User: How can a minibinder grip a site where greasy side chains and prolines lie among polar groups and backbone that needs hydrogen-bond partners? My target is a NAC domain-containing protein from Dioscorea.

Target sequence: MEELWIPPGFTFTPDDPTVIDYLKKKVDGVSNPHADLILEENIYAIPPWDLRKDVKYPLRGDCAIFYYALAERKGGKSQRLQRTVGDAGHWHMTGKRMDIVHGGSVIGYKTALKFHLTGSGKGVPSDWLMTEFRLNYEPNECQNEKELVICKIYKTIRGRSWEQE

Starting binder, 78 residues: GLSRRQRMARLGLRIVDEAGIHPPPAARRAIARNDRAQIRSLARYAASVVRLDPRLGVTDEERRELLEYVEDEERALQ

Structure prediction before any mutation:
């Protein structure tokens, strides 16, 4: 099967409801011909500068890359999700969870995070940012220790996004 | 009415918009000018999508027209 890039001059810039739709299709096992636009990656084990970048669209200075990832809860339901990445640092929440609303209903949530490098004290904030997308699960869906999420990852405008150095 | 190329551009844009794939201003202008190369690239991508999922909210006629259009465009390039 020929690998096909998105049309020249086009961008992959899904809005929040579209990102949730990608996530729901992935969770439900529904066929999605666009699924390859979002990479699969072990986000919480790999520092942001080493993540896959083999997307089928051009990376421009301000482009984000989207990843499917499994988020793990630490110590069961009483702890926040573990977002430490080896010895490199951790993803630090920078704001409260926000609802994603479509058609008057909450269809998912997003959380903003910044990667903090390992260092003295509380670590050193970096230019790497994440928006972590989660589904709004039905009441009868049990909490698992692992949850599939989509991570939108990019650098600040001042830093280089996915361009070479 | 719309030309064949213009109809394929509209169909292609509809298909990719559902995926969060958008034309920036330059590509949008090229499509408005009925640019053959830009629309061929869009149609080629859209055709690959509908080949993978025939249930993609595209009628059987639209699917056939898109696939035939892309085949004709590929033949013209040789």
């Amino acid at each position: 099967m020929e690998e096909l890039w998105i049309p020249p001059g086009f961008t992959f810039t899904p809005d929040d409801p579209t990102v949730i739709d990608y996530l729901k299709k992935k969770v439900d096992g529904v066929s999605n011909p666009h699924a390859d636009l979002i990479l699969e990656e072990n986000i919480y084990a790999i520092p942001p500068w080493d993540l896959r970048k083999d997307v089928k669209y051009p990376l421009r200075g301000d482009c984000a890359i989207f990843y499917y990832a499994l988020a793990e809860r630490k110590g069961g339901k009483s702890q926040r999700l573990q977002r430490t990445v080896g010895d490199a640092g951790h993803w630090h929440m920078t704001g409260k969870r926000m609802d994603i609303v479509h058609g008057g209903s909450v269809i998912g949530y997003k959380t903003a995070l910044k990667f903090h490098l390992t260092g003295s004290g509380k670590g050193v904030p970096s230019d790497w940012l994440m928006t972590e997308f989660r589904l709004n699960y039905e009441p009868n869906e049990c909490q698992n220790e692992k949850e599939l999420v989509i991570c939108k990852i990019y650098k600040t405008i001042r830093g280089r996004s996915w361009e070479q150095e | 009415g719309l030309s064949r190329r213009q109809r394929m551009a509209r169909l292609g844009l509809r298909i990719v918009d559902e995926a969060g794939i958008h034309p920036p201003p330059a590509a949008r202008r090229a499509i408005a000018r009925n640019d053959r190369a830009q629309i061929r690239s869009l149609a080629r991508y859209a055709a690959s999508v509908v080949r993978l999922d025939p249930r993609l909210g595209v009628t059987d006629e639209e699917r056939r027209e898109l696939l035939e259009y892309v085949e004709d465009e590929e033949r013209a390039l040789q």

Reply: It has to cover nonpolar surface while making up for the water it strips from polar groups. All structures and binding effects here are predicted by computation, not measured at the bench.

User: Is the binder mutant V49W, in helix 3, stronger or weaker than the starting design?

Reply: Neither; it is predicted to be about on par. Tryptophan adds a hydrogen bond to target H34 and reaches target L37, but binder A19 and I21 lose contact with those residues, perhaps cancelling the gain. The start remains the running best.

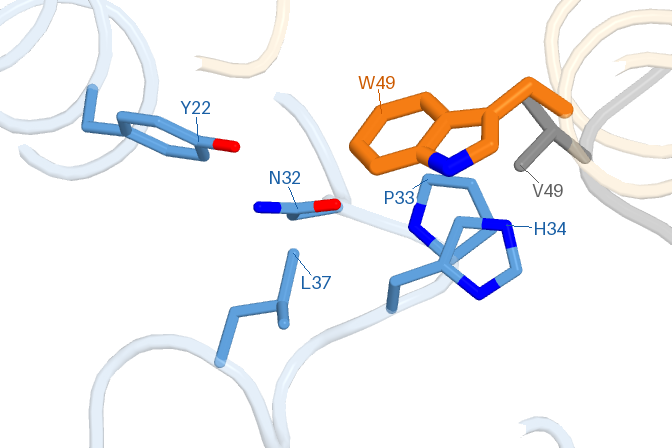
V49W near target P33, H34 and L37, with the old side chain gray, the new one orange and target residues blue. Throughout, dashed lines are the polar contacts of just the one model drawn; the text follows the consensus of the predictions, so the two can differ.

User: Suppose someone swaps in I21D, on the binder's strand. Is that an upgrade?

Reply: No, a large predicted downgrade. Isoleucine nestles against target I6, F10 and L37, whereas the mutant cannot be placed reliably. Burying a charge among those greasy residues is probably costly.

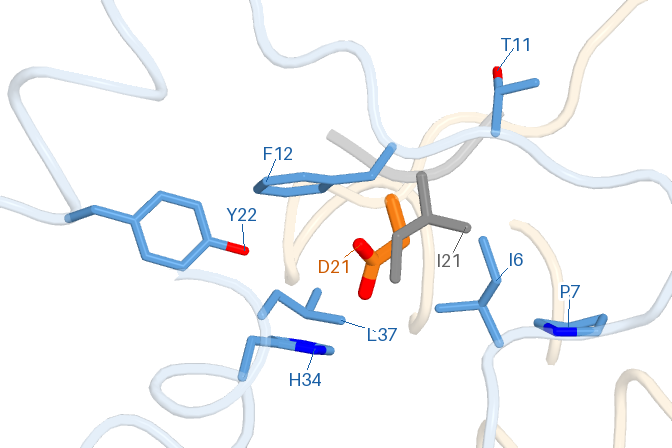
I21D laid onto the earlier design's pose, near target I6, F12 and L37.

User: Would I31F, in helix 2, bind more weakly than the running best, or more strongly?

Reply: Probably neither; they are modelled as roughly equal. Either side chain meets target F10, while binder A27 loses its contact there.

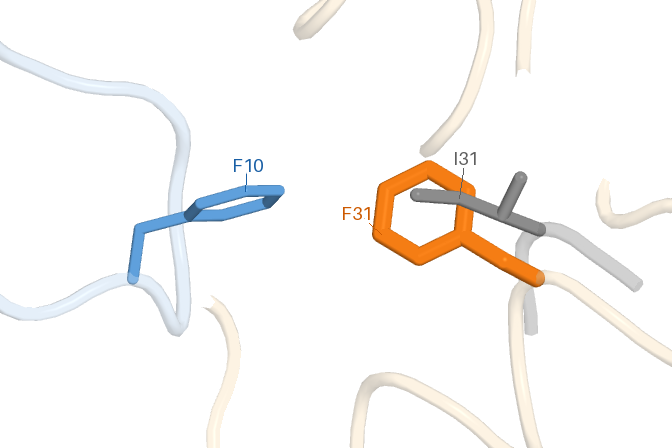
I31F beside target F10.

User: Does S41Q, in helix 3, lose affinity?

Reply: No, predicted affinity is preserved. Glutamine rests against target P8 as serine does, and its extra length finds no new partner.

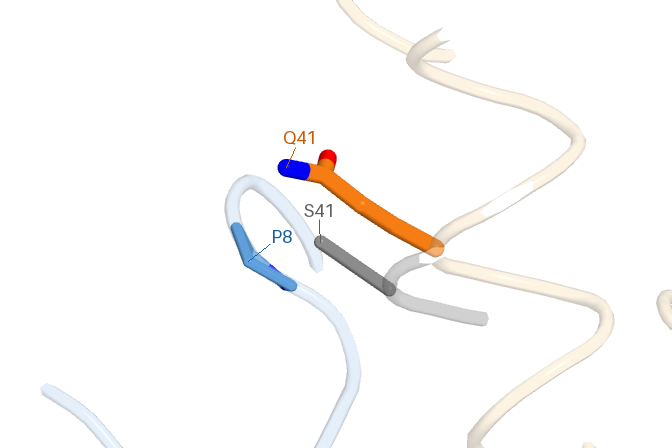
S41Q beside target P8.

User: Is E18V, in helix 1, a stronger or weaker binder?

Reply: Neither, by prediction. Both side chains only graze target T18, which may be why removing the charge matters little.

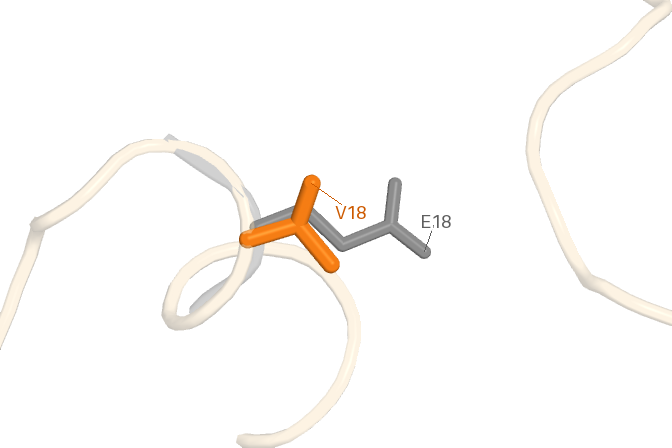
E18V, with no target residue close enough to draw.

User: Would D53E, in the loop after helix 3, be an upgrade?

Reply: No, more of a wash in the predictions. The longer acid still lies against target P33, and binder S48 gains contact with target L4 without evident benefit.

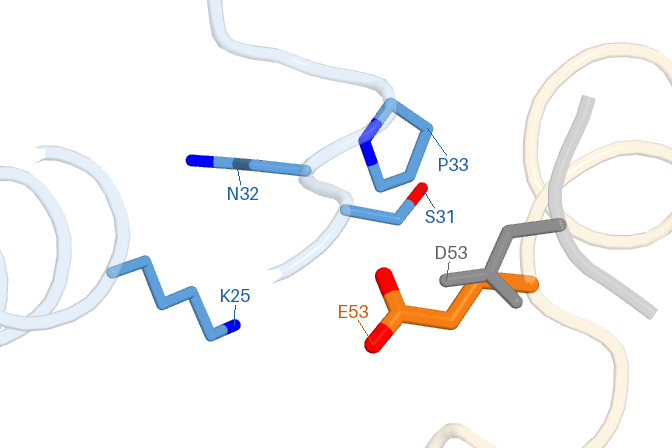
D53E near target S31, N32 and P33.

User: Would H22F, on the strand, weaken binding or strengthen it?

Reply: Weaken it, the predictions say. The backbone pairing with target T11 survives, but phenylalanine merely touches target T13, where histidine makes a hydrogen bond. Losing that bond likely explains the cost.

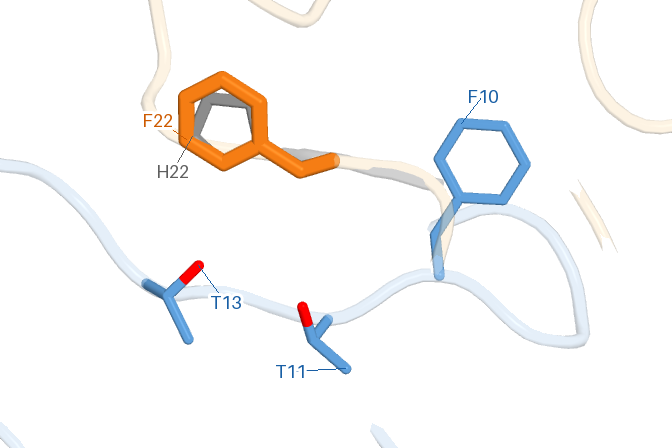
H22F near target F10, T11 and T13.

User: Does L13F, in helix 1, cost affinity?

Reply: No, computed affinity holds. Both leucine and phenylalanine lean on target F10, with no apparent reward for a ring.

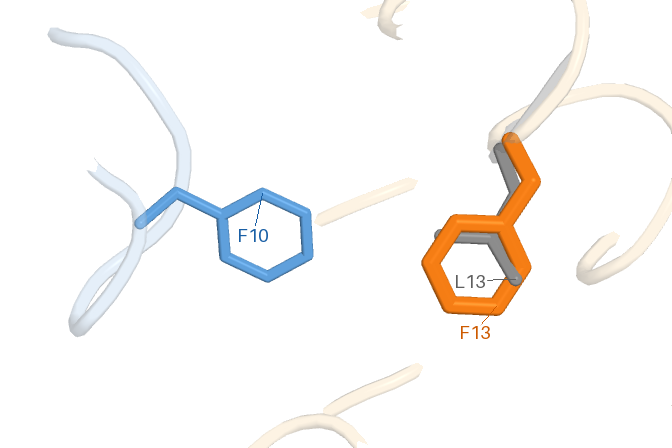
L13F beside target F10.

User: Is the I21Y mutant stronger or weaker than the running best?

Reply: Much weaker, as modelled. Tyrosine keeps isoleucine's partners, adds target P7, T11, F12 and Y57, and hydrogen-bonds to the target backbone at P7 and F10. Binder L13, A27 and I31 lose contact with target F10. The contacts alone don't explain the drop; the large, polar-tipped ring may fit poorly.

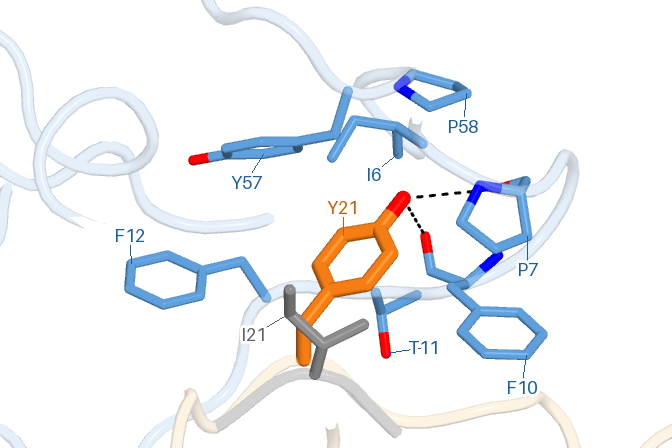
I21Y among target I6, P7, F10, F12 and Y57.

User: Suppose I21L goes in instead. Is that an upgrade?

Reply: Yes, a predicted upgrade, and it becomes the running best. Leucine keeps target I6 and L37 and trades F10 for F12, suggesting that its branching suits this hydrophobic patch better. Binder L13, A27 and I31 leave target F10 here too, so that loss alone cannot explain the tyrosine result.

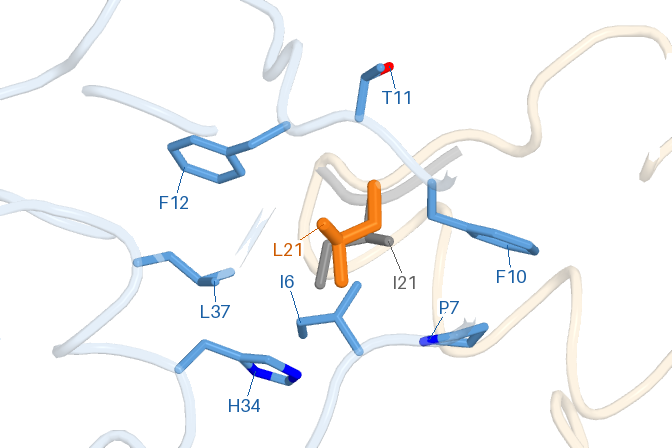
I21L among target I6, F10, F12 and L37.

User: Would adding S48W, in helix 3, make binding weaker or stronger?

Reply: Weaker is the expectation, so serine stays. It only brushes target E2 and L4, while tryptophan settles against L4. That contact doesn't account for the loss, though the bulk may be awkward.

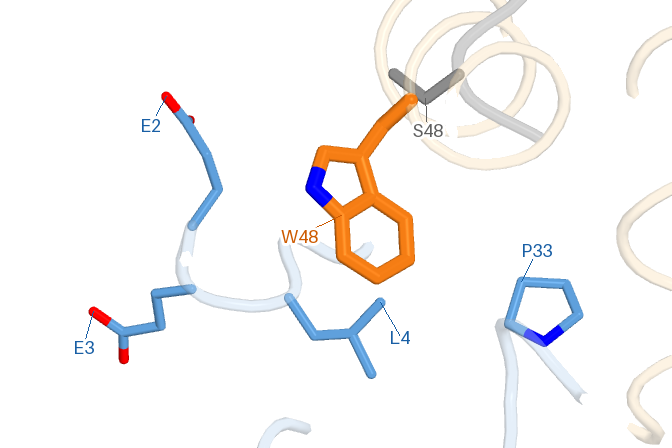
S48W near target E2, L4 and P33.

User: Does the V49K mutant lose affinity?

Reply: No, it gains predicted affinity and is carried forward with I21L. Valine touches only target H34. Lysine keeps that contact, lies along target P33, hydrogen-bonds to its backbone and forms a salt bridge with target D36. These polar links plausibly drive the gain, though other contacts shift: binder L13 regains target F10, for example, and binder Y45 lets go of target H34.

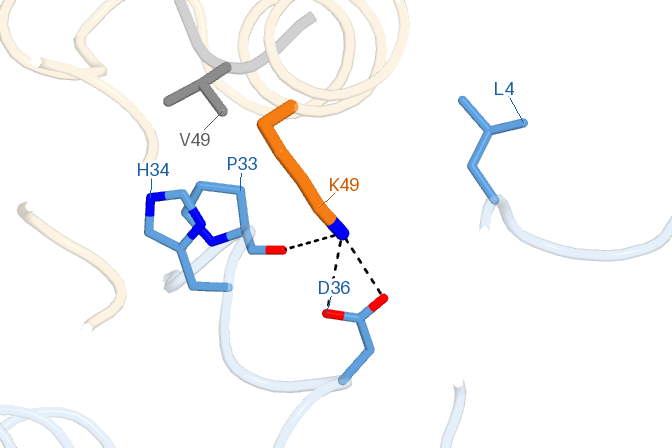
V49K near target P33, H34 and D36.

User: Is R44I, in helix 3, stronger or weaker than this running best?

Reply: Neither; it is computed to be on par. Arginine rests on target L4 and isoleucine hardly reaches it, so that contact seems dispensable.

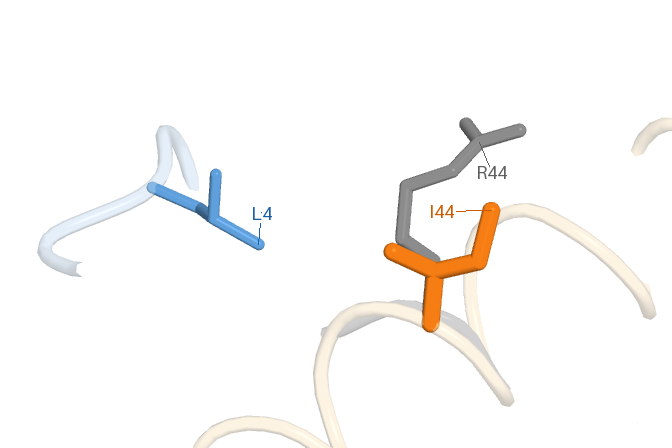
R44I beside target L4.

User: Would swapping in K49F be an upgrade?

Reply: No, a steep downgrade in predicted binding. The ring still covers target P33 and H34 but gives up the backbone hydrogen bond and the salt bridge to target D36. Binder Q38 and S41 also lose target P8.

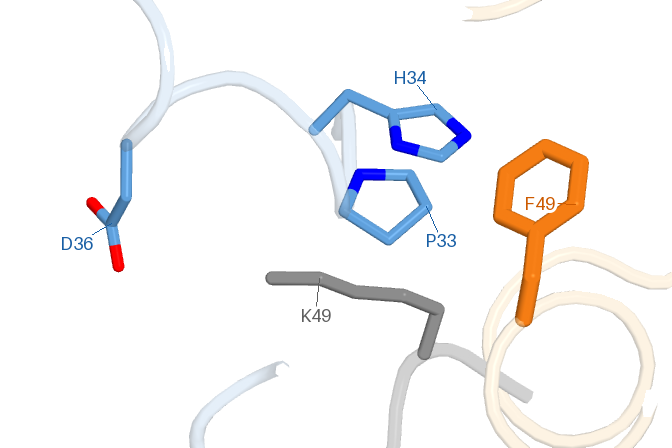
K49F near target P33, H34 and D36.

User: Would K49M bind more weakly or more strongly?

Reply: Far more weakly, by prediction, so lysine stays. Methionine is similarly long and flexible but uncharged, and keeps only target H34. That points to lysine's charged tip as the important feature.

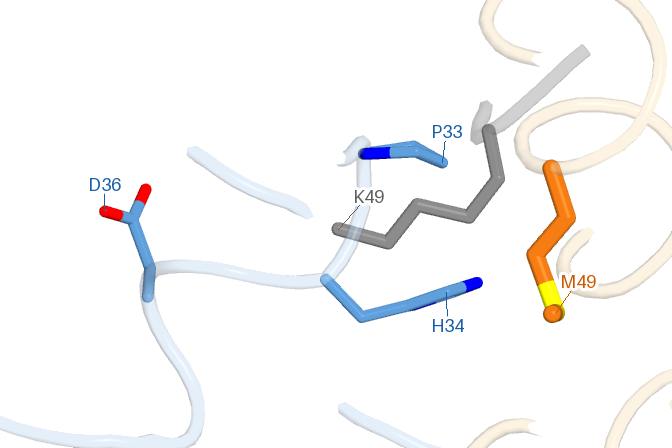
K49M near target P33, H34 and D36.

User: Does P24T, in the loop after the strand, lose affinity?

Reply: No, modelled affinity rises, and the mutation joins the running best. Proline simply touches target G9. Threonine adds hydrogen bonding there, including a backbone-to-backbone link. It has the backbone NH and hydroxyl that proline lacks, which probably lets it extend the strand pairing.

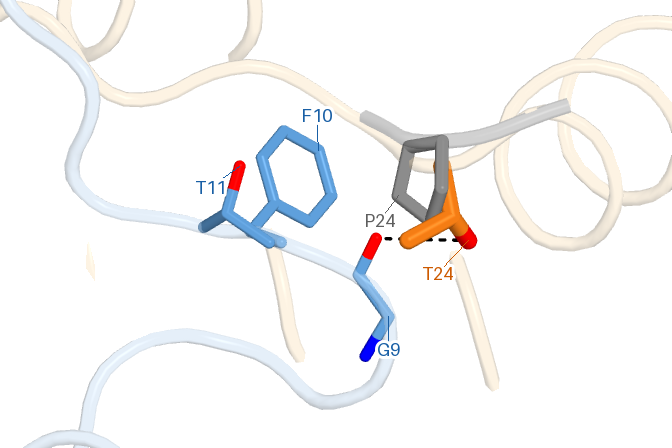
P24T near target G9, F10 and T11.

User: Is S48I a stronger or weaker binder?

Reply: About on par, as predicted. Isoleucine turns serine's glancing touch on target L4 into a fuller contact, but as with tryptophan, covering that leucine brings no gain.

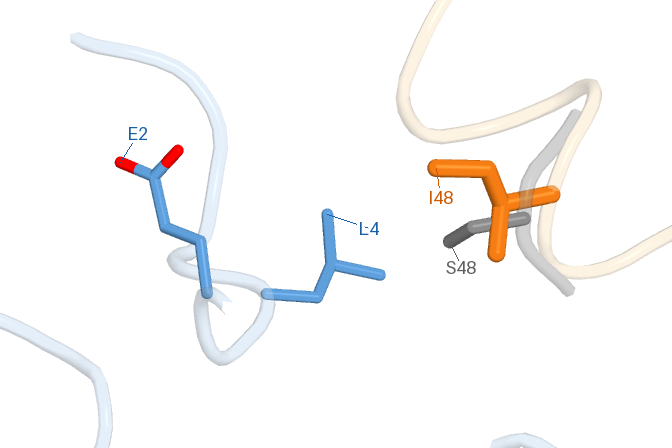
S48I near target E2 and L4.

User: Suppose someone swaps in D53Y. Is that an upgrade?

Reply: No, a computed wash. Tyrosine spreads from target P33 onto S31 and N32, and binder S48 gains target L4. Binder L52 loses target P33, possibly offsetting this.

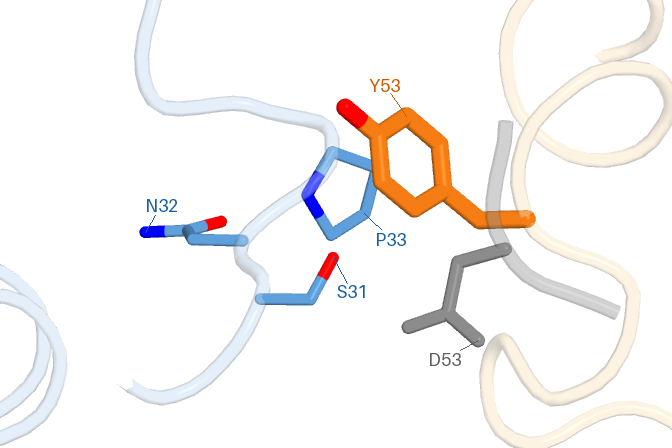
D53Y near target S31, N32 and P33.

User: Which design is best overall?

Reply: The one carrying I21L, P24T and V49K. It is predicted to bind far better than the start, with a confidently modelled interface.

Final sequence: GLSRRQRMARLGLRIVDEAGLHPTPAARRAIARNDRAQIRSLARYAASKVRLDPRLGVTDEERRELLEYVEDEERALQ

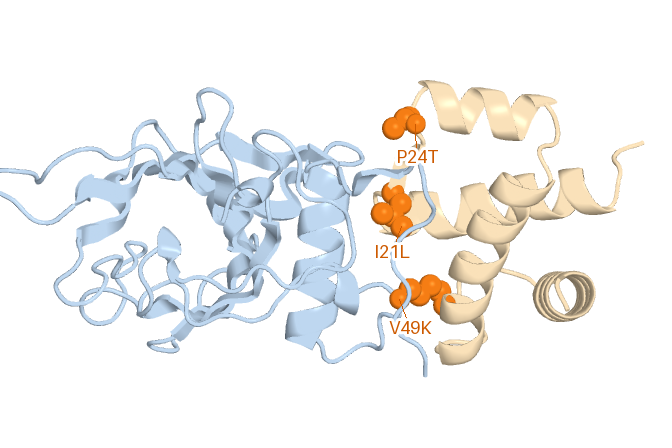
The final complex, with the target pale blue, the binder pale orange and the side chains changed by I21L, P24T and V49K as orange spheres.

User: What does this target want from a binder?

Reply: The predictions favor backbone pairing beside a well-fitted hydrophobic anchor. Binder G20, H22 and T24 pair with target T13, T11 and G9, respectively. Position 22 does better with a side chain that can hydrogen-bond to target T13, and position 24 with threonine's hydrogen-bond donors than with proline. Binder position 21 prefers a medium aliphatic side chain, leucine among those tried, against target I6, F12 and L37. Binder position 49 favors a long, positive side chain reaching target D36 and the P33 backbone.

Around these, binder L13, V16, P23, I31 and L42 surround target F10, and binder Y45 lies along target L4 to P7, though most of those positions go untested.

The predictions argue against aspartate or tyrosine at binder position 21, phenylalanine at 22, tryptophan at 48 and nonpolar replacements for K49. Extra contact alone, as at 48 or 53, earns little; the predicted gains come with matching shape, charge and hydrogen bonds.